Edits to a nanobody against a thioredoxin domain-containing protein

The target is a thioredoxin domain-containing protein from Pentapetalae.

Target sequence: MKGQQQLKKSKVVKIDSRKSWEHHITNATNKGYPVMVHFSAYWCMPSITMNPFFEELASTYQSVLFLNVDVDEVKLPSWKSKPFLPFC

Starting nanobody, numbered sequentially along the chain: EVQLVESGGGVVQPGGSLRLSCAASGFTFSDALMYWYRQAAGIERELIASISLKGLTLYVDSVKGRFTISRDNSENTMYLQMNSLRAEDTGLYYCTAQRFIVEPGRLDEFFYWGQGTLVTVSS

Computed backbone of the complex, before any changes:
Amino acid sequence: MKGQQQLKKSKVVKIDSRKSWEHHITNATNKGYPVMVHFSAYWCMPSITMNPFFEELASTYQSVLFLNVDVDEVKLPSWKSKPFLPFC
Amino acid sequence: EVQLVESGGGVVQPGGSLRLSCAASGFTFSDALMYWYRQAAGIERELIASISLKGLTLYVDSVKGRFTISRDNSENTMYLQMNSLRAEDTGLYYCTAQRFIVEPGRLDEFFYWGQGTLVTVSS
């Protein structure tokens, strides 16, 4: 029996556009799934260093949709200034 | 009632060591992400070390190799071992817990803070 290797996939959805944000939020709302959003920014190193912790949470709570939003890549209408990040 | 009680702070010479403890109660300790913050006079609190539910650890560069965070879920306690202490490590050290309540259709997030324990590194 030959060995098989499976690549471990992240359960965190990376959001890099408004269209992707809208898609995932709408889908989660329609299906009634709670959503956890991690906002991250290159200029806020604590938000980046916490990425592996967010991955662990996503693996633990599989009934929750976990999104990672790079605030420098995604221009939502409500973001006229940089949003407050929990660790910055 | 949630409580986080830090202990182990004190006065130490440069190059010395201290071990901080954070005793937790009022929540399921093993379900919380745990953090150490410090605050020097006139400066905002800074995150210095983190430990996940399953023991993954993260450190800021200024303490890497000198500080070690750990947790003992059977004792509901988190620790910070501080070695090779420097004057710049002086400050008030806070324990923080981040906890989640996850049920069908529900997700709540809570942060809890201790009172802090003072560490003074003086020559």
């Amino acid at each position: 029996m030959k060995g098989q290797q499976q690549l471990k996939k992240s359960k965190v959805v990376k959001i890099d556009s408004r269209k992707s944000w809208e898609h995932h939020i709408t889908n989660a709302t329609n299906k009634g799934y709670p959503v956890m959003v991690h906002f991250s920014a290159y200029w806020c190193m604590p938000s980046i260093t916490m990425n592996p912790f967010f991955e662990e949470l996503a693996s633990t709570y599989q009934s929750v949709l976990f999104l990672n939003v790079d605030v420098d890549e995604v221009k939502l209408p409500s973001w006229k200034s940089k949003p407050f990040l929990p660790f910055c | 009632e949630v409580q986080l009680v830090e202990s182990g702070g004190g006065v130490v010479q440069p190059g010395g060591s201290l071990r901080l403890s954070c005793a937790a109660s009022g929540f399921t300790f093993s379900d919380a992400l745990m953090y150490w913050y410090r605050q020097a006079a006139g400066i905002e609190r800074e995150l210095i070390a983190s430990i996940s539910l399953k023991g993954l650890t993260l450190y800021v560069d200024s303490v890497k190799g000198r500080f070690t965070i750990s947790r003992d879920n059977s004792e509901n306690t988190m620790y910070l071992q501080m070695n090779s202490l420097r004057a710049e490590d002086t400050g008030l050290y806070y324990c923080t817990a981040q906890r989640f309540i996850v049920e069908p259709g529900r997700l709540d997030e809570f942060f809890y803070w201790g009172q802090g324990t003072l560490v003074t590194v003086s020559s």

All structures and binding outcomes here are computed predictions, and none has been measured.

With Leu58→Ile on the binder, predicted affinity roughly matches that of the starting design, which remains the parent sequence. In CDR2, Leu58 rests on target Phe53, while isoleucine also reaches Thr49 and Met50 in the same helical stretch. The pose shifts and CDR3 picks up target Pro34 and Val64, without a clear benefit.

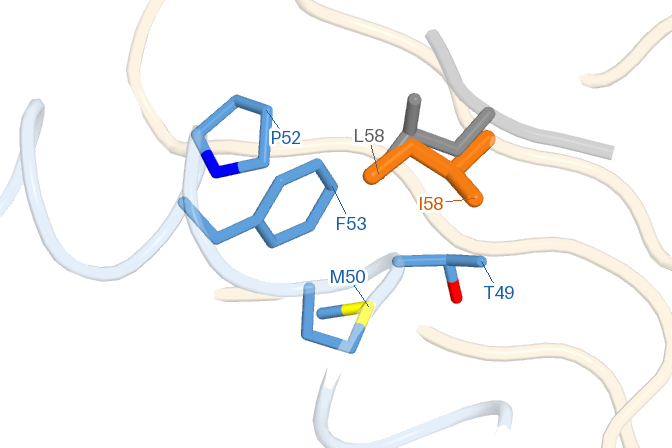
Leu58→Ile beside target Thr49, Met50, Pro52 and Phe53, with the old side chain gray, the new one orange and target residues blue. Throughout, dashed lines are the polar contacts of just the one model drawn; the text goes by what most predictions agree on, which may be fewer bonds.

For Phe29→Ile/Leu58→Ile, predicted binding improves, and this mutant becomes the parent sequence. The pose shifts, and Ile58 again covers target Thr49, Met50 and Phe53. Since Ile58 alone is neutral, the CDR1 edit appears to matter, but neither side chain at position 29 holds a steady target contact that would explain it.

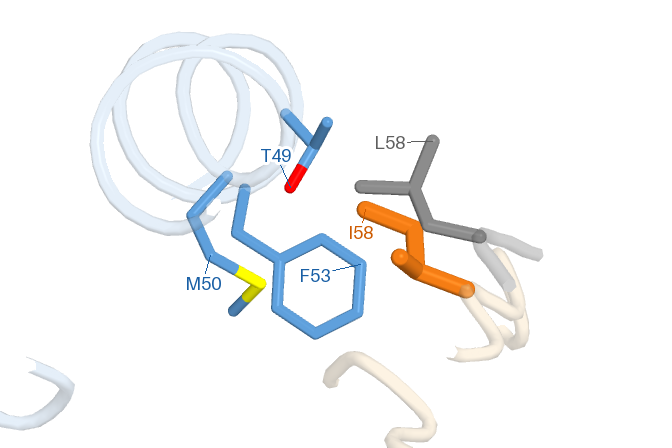
Leu58→Ile with target Thr49, Met50 and Phe53.

The Leu33→Val mutant shows poorer predicted binding. Both side chains at this CDR1 position lie against target Phe53. Valine is shorter and branches closer to the backbone, so it probably fills the space beside the ring less well.

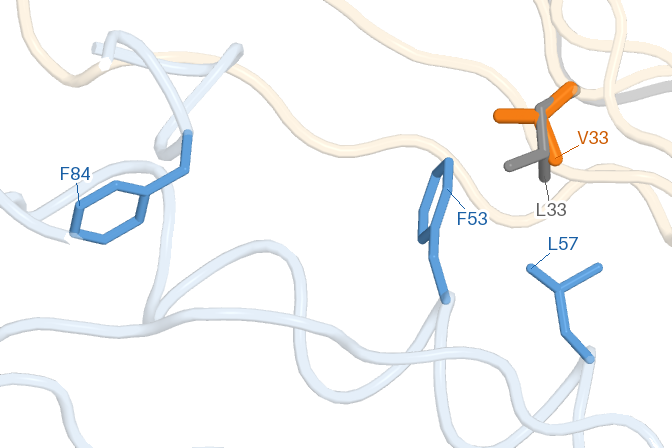
Leu33→Val with target Phe53, Leu57 and Phe84.

Against the target, Lys54→Pro/Asp108→Thr is predicted to perform far worse than the parent sequence, and no reliable pose emerges. In the parent, CDR2 Lys54 leans on target Glu56 and hydrogen-bonds to it through the backbone, while CDR3 Asp108 has no lasting contact. Proline lacks an amide hydrogen and could break that bond, though the edits are not tested separately.

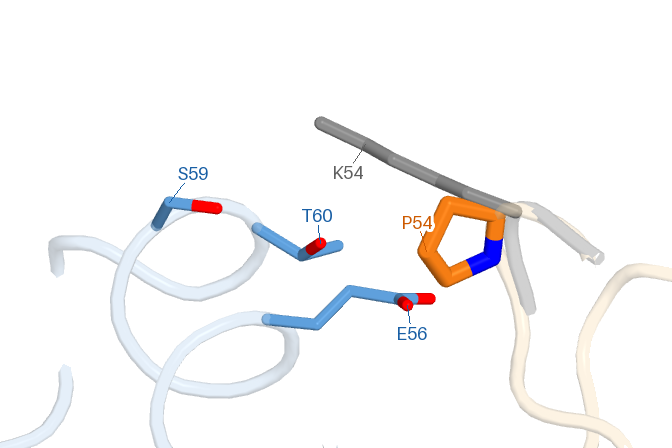
Lys54→Pro laid onto the parent's pose, with target Glu56, Ser59 and Thr60.

With Asp31→Ser/Arg106→Lys, predicted affinity falls far below that of the parent sequence. CDR1 Asp31 only grazes target Tyr61, as CDR3 Arg106 does target Pro34. Neither replacement keeps a steady contact, and the binder sits differently. Such faint contacts do not explain so large a loss.

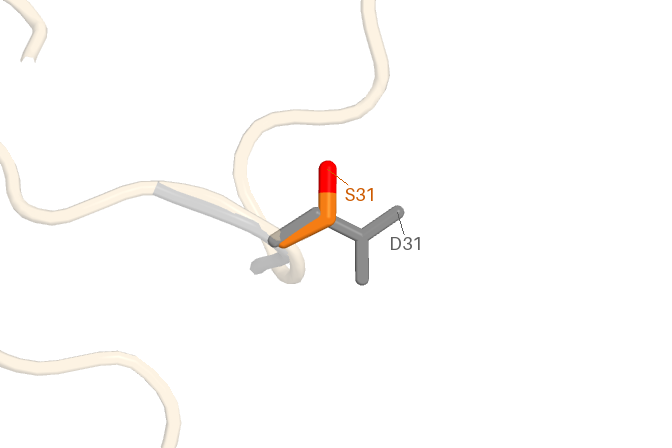
Asp31→Ser with the old binder laid onto the new pose and no target residue near enough to draw.

For Leu56→Ile/Thr57→Ile, modelled binding is essentially unchanged, and the parent sequence stays. CDR2 position 56 keeps target Phe53 but gives up Pro52, suggesting that the proline contact is dispensable. Binder position 57 has no stable contact before or after.

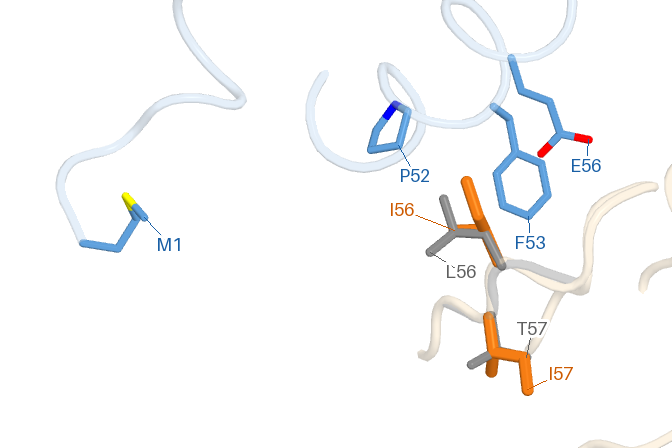
Leu56→Ile/Thr57→Ile with target Met1, Pro52, Phe53 and Glu56.

The Leu33→Tyr/Arg106→Met mutant shows much poorer predicted binding. Tyr33 keeps target Phe53, adds Leu57 and hydrogen-bonds to Glu56, while binder Met106 still just brushes target Pro34. However, the backbone bond from binder Lys54 to target Glu56 disappears. The larger ring may gain its contacts at the expense of a more valuable one.

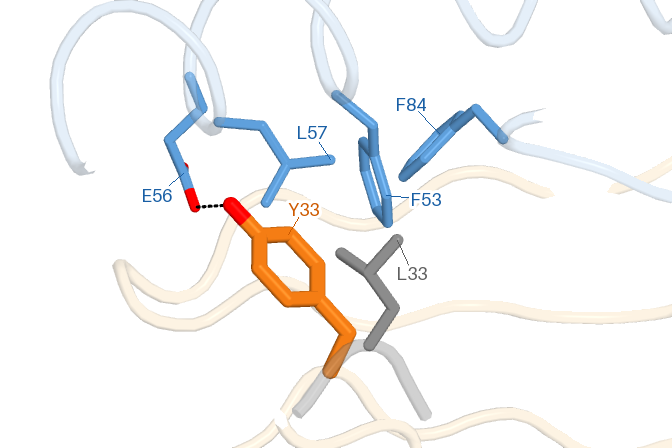
Leu33→Tyr with target Phe53, Glu56, Leu57 and Phe84.

Against the target, Phe100→Leu/Pro104→Gly is predicted to perform on par with the parent sequence, and it is not kept. In CDR3, leucine preserves the ring's contacts with target Met36, Leu57 and Tyr61, and position 104 remains unengaged. Binder Gln98 and Val102 gain target Phe84 and Val64 respectively, while binder Leu56 loses target Pro52.

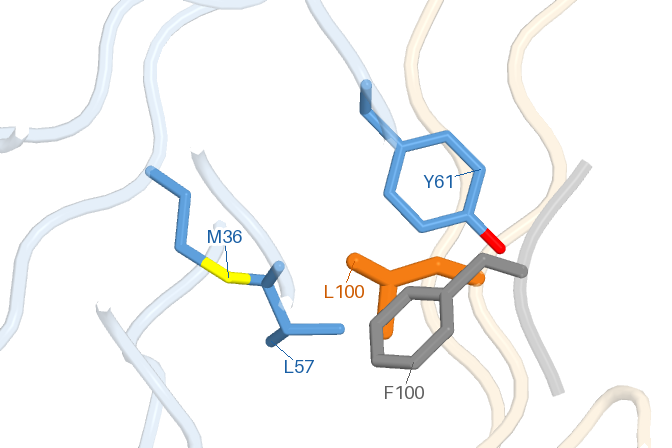
Phe100→Leu with target Met36, Leu57 and Tyr61.

With Asp31→Ser/Ser52→Gly, computed affinity decreases. Position 31 still skims target Tyr61. CDR2 Ser52 sits against target Phe53 and hydrogen-bonds to Glu56, whereas glycine hardly reaches either, and binder Ile58 also loses target Met50. The missing hydroxyl is a plausible cause, but Ser31 has appeared in another weakened mutant and may contribute.

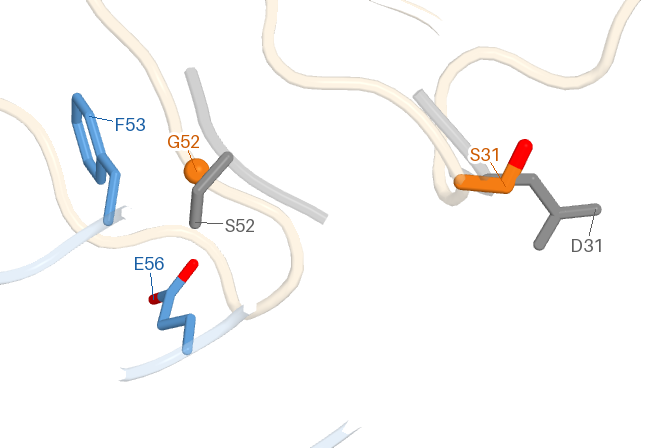
Ser52→Gly and Asp31→Ser with target Phe53 and Glu56.

For Lys54→Arg/Gly105→Glu, predicted binding deteriorates sharply. Arg54 bonds to target Thr60 instead of Glu56, and CDR3 position 105 loses its light touch on target Gly32 and Pro34. The shifted pose adds target Phe54 and Pro86, but binder Leu53 also loses its backbone bond to target Glu56, and binder Phe100 leaves target Leu57. The new contacts seem a poor substitute for the grip on the glutamate.

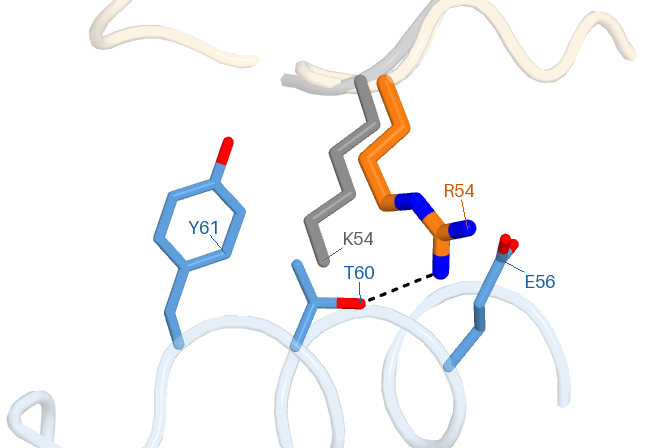
Lys54→Arg with target Glu56, Thr60 and Tyr61, the old binder laid onto the new pose.

The Ser52→Tyr/Phe100→Leu mutant shows far poorer predicted binding and cannot be placed with confidence. Tyrosine may be too large for the spot where serine meets target Phe53 and Glu56. Removing the binder's ring from target Met36, Leu57 and Tyr61 could also play a part.

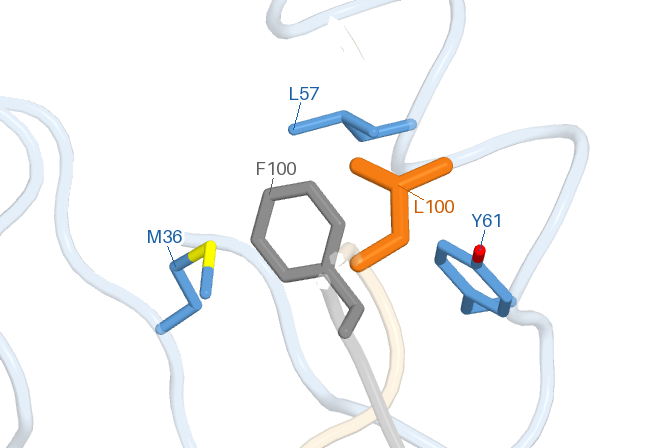
Phe100→Leu laid onto the parent's pose, with target Met36, Leu57 and Tyr61.

Against the target, Ser50→Gly is predicted to perform far better, and it becomes the parent sequence. This CDR2 serine presses on target Phe53, which glycine scarcely touches. In exchange, binder Tyr35 reaches that ring, framework Leu47 meets target Met50, and binder Gln98 hydrogen-bonds to the backbone of target Phe84. Removing a polar side chain apparently lets the surrounding residues settle onto a hydrophobic surface.

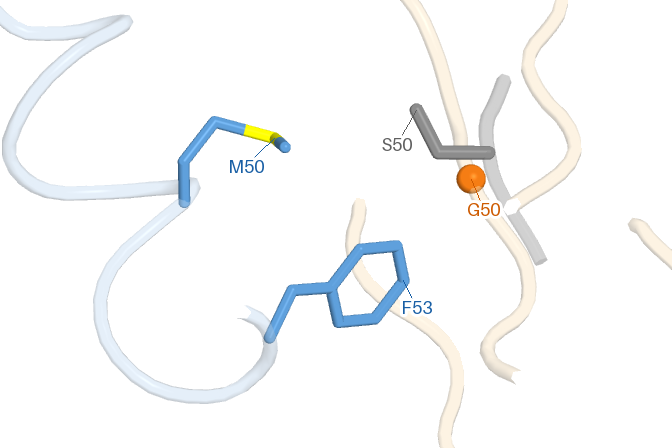
Ser50→Gly with target Met50 and Phe53.

With Phe100→Leu alone, predicted affinity drops far below that of the new parent sequence. Phenylalanine now bridges target Met36, Leu57, Tyr61 and Phe84, while leucine meets Pro34, Met36 and Val64 in a different pose. Leucine is tolerated alongside binder Gly104 and Ser50, so the need for the ring seems to depend on its surroundings.

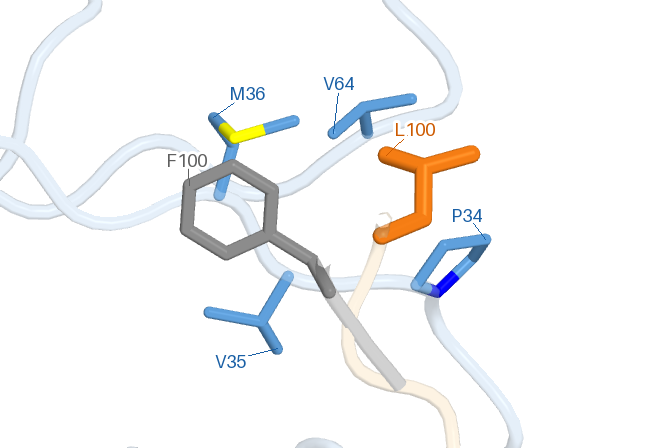
Phe100→Leu with target Pro34, Val35, Met36 and Val64, the old binder laid onto the new pose.

For Leu33→Asn/Tyr35→Trp, computed binding deteriorates greatly. Asn33 keeps target Phe53 but loses Leu57 and Phe84, while CDR1 Trp35 retains tyrosine's partners, target Met50 and Phe53. Despite new contacts elsewhere, binder Leu53 and Gln98 lose their hydrogen bonds and binder Phe100 leaves target Phe84. A polar amide probably suits this oily patch poorly, and the bulkier tryptophan may add strain.

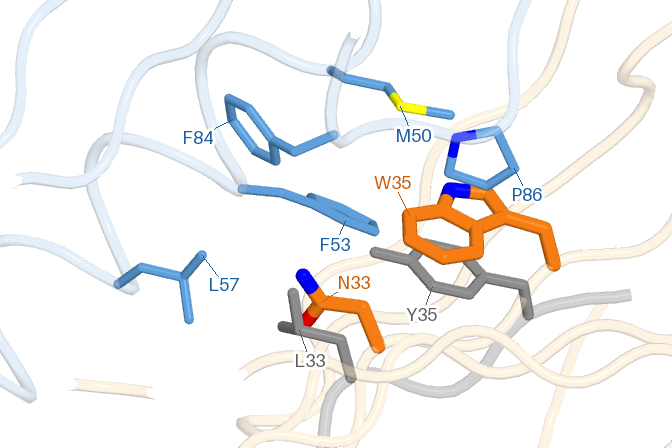
Tyr35→Trp and Leu33→Asn with target Met50, Phe53, Leu57, Phe84 and Pro86.

The Gly50→Ser/Ile58→Leu mutant shows much poorer modelled binding. Serine returns to target Phe53, and Leu58 misses target Thr49. Binder Tyr35, Leu47 and Phe100 come away from target Phe53, Met50 and Phe84 respectively. This fits the idea that serine holds the surfaces apart, although both reversions may contribute.

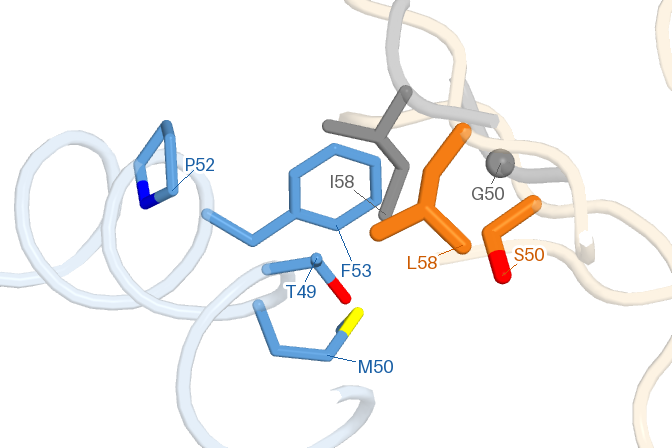
Ile58→Leu and Gly50→Ser with target Thr49, Met50, Pro52 and Phe53.

Against the target, Ser52→Leu/Tyr59→Leu is predicted to perform far worse than the parent sequence, with no dependable pose. CDR2 Tyr59 only brushes target Thr49 in the parent, so suspicion falls on position 52, where leucine adds bulk and cannot hydrogen-bond to target Glu56 as the hydroxyl does.

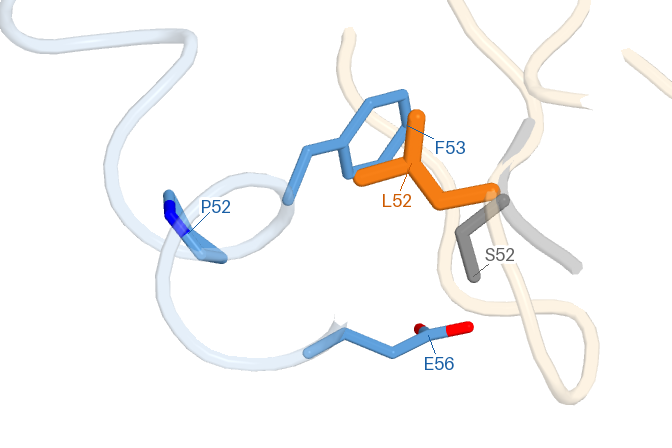
Ser52→Leu laid onto the parent's pose, with target Pro52, Phe53 and Glu56.

With Gly50→His, predicted affinity decreases steeply, and the binder's placement is uncertain. Glycine leaves room beside target Phe53 that an imidazole ring would probably crowd, consistent with even serine being less favorable here.

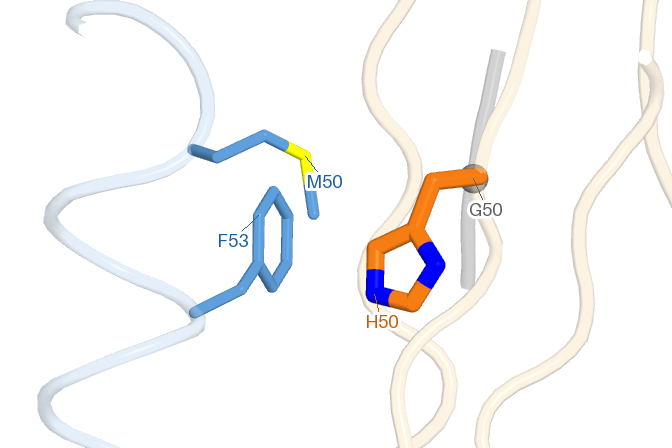
Gly50→His with target Met50 and Phe53.

The best design carries Phe29→Ile/Ser50→Gly/Leu58→Ile. It is predicted to bind far better than the start, with a confidently modelled interface.

Final sequence: EVQLVESGGGVVQPGGSLRLSCAASGFTISDALMYWYRQAAGIERELIAGISLKGLTIYVDSVKGRFTISRDNSENTMYLQMNSLRAEDTGLYYCTAQRFIVEPGRLDEFFYWGQGTLVTVSS

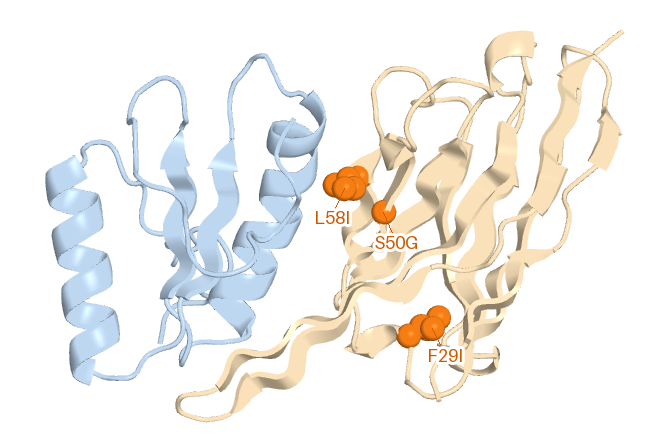
The final complex, with the target pale blue, the binder pale orange and side chains that differ from the start as orange spheres.

The predictions favor a binder that surrounds target Phe53 and Met50 with hydrophobic side chains while leaving room for the ring. Binder Leu33, Tyr35, Leu47, Leu56 and Ile58 supply the packing, and Gly50, the clearest single gain, appears to supply the room. Isoleucine also serves at position 56. Ile29 belongs to the favored combination, though its role is unexplained.

At target Glu56, the models favor hydrogen bonds from the binder's small Ser52 and the backbone of Leu53 and Lys54. In CDR3, they favor an aromatic Phe100 spanning target Met36, Leu57, Tyr61 and Phe84, with binder Gln98 bonding to the target's Phe84 backbone. Binder Val102 adds nonpolar cover on target Tyr61, as binder Leu107 does on target Pro34, Met36 and Val64.

The predictions argue against side chains at binder position 50, a shorter residue at 33, and leucine at 100 in the final setting. Less directly, paired edits warn against polar or bulky residues at 33, replacing Ser52 or Lys54, and adding contacts at the cost of the hydrogen bonds to target Glu56.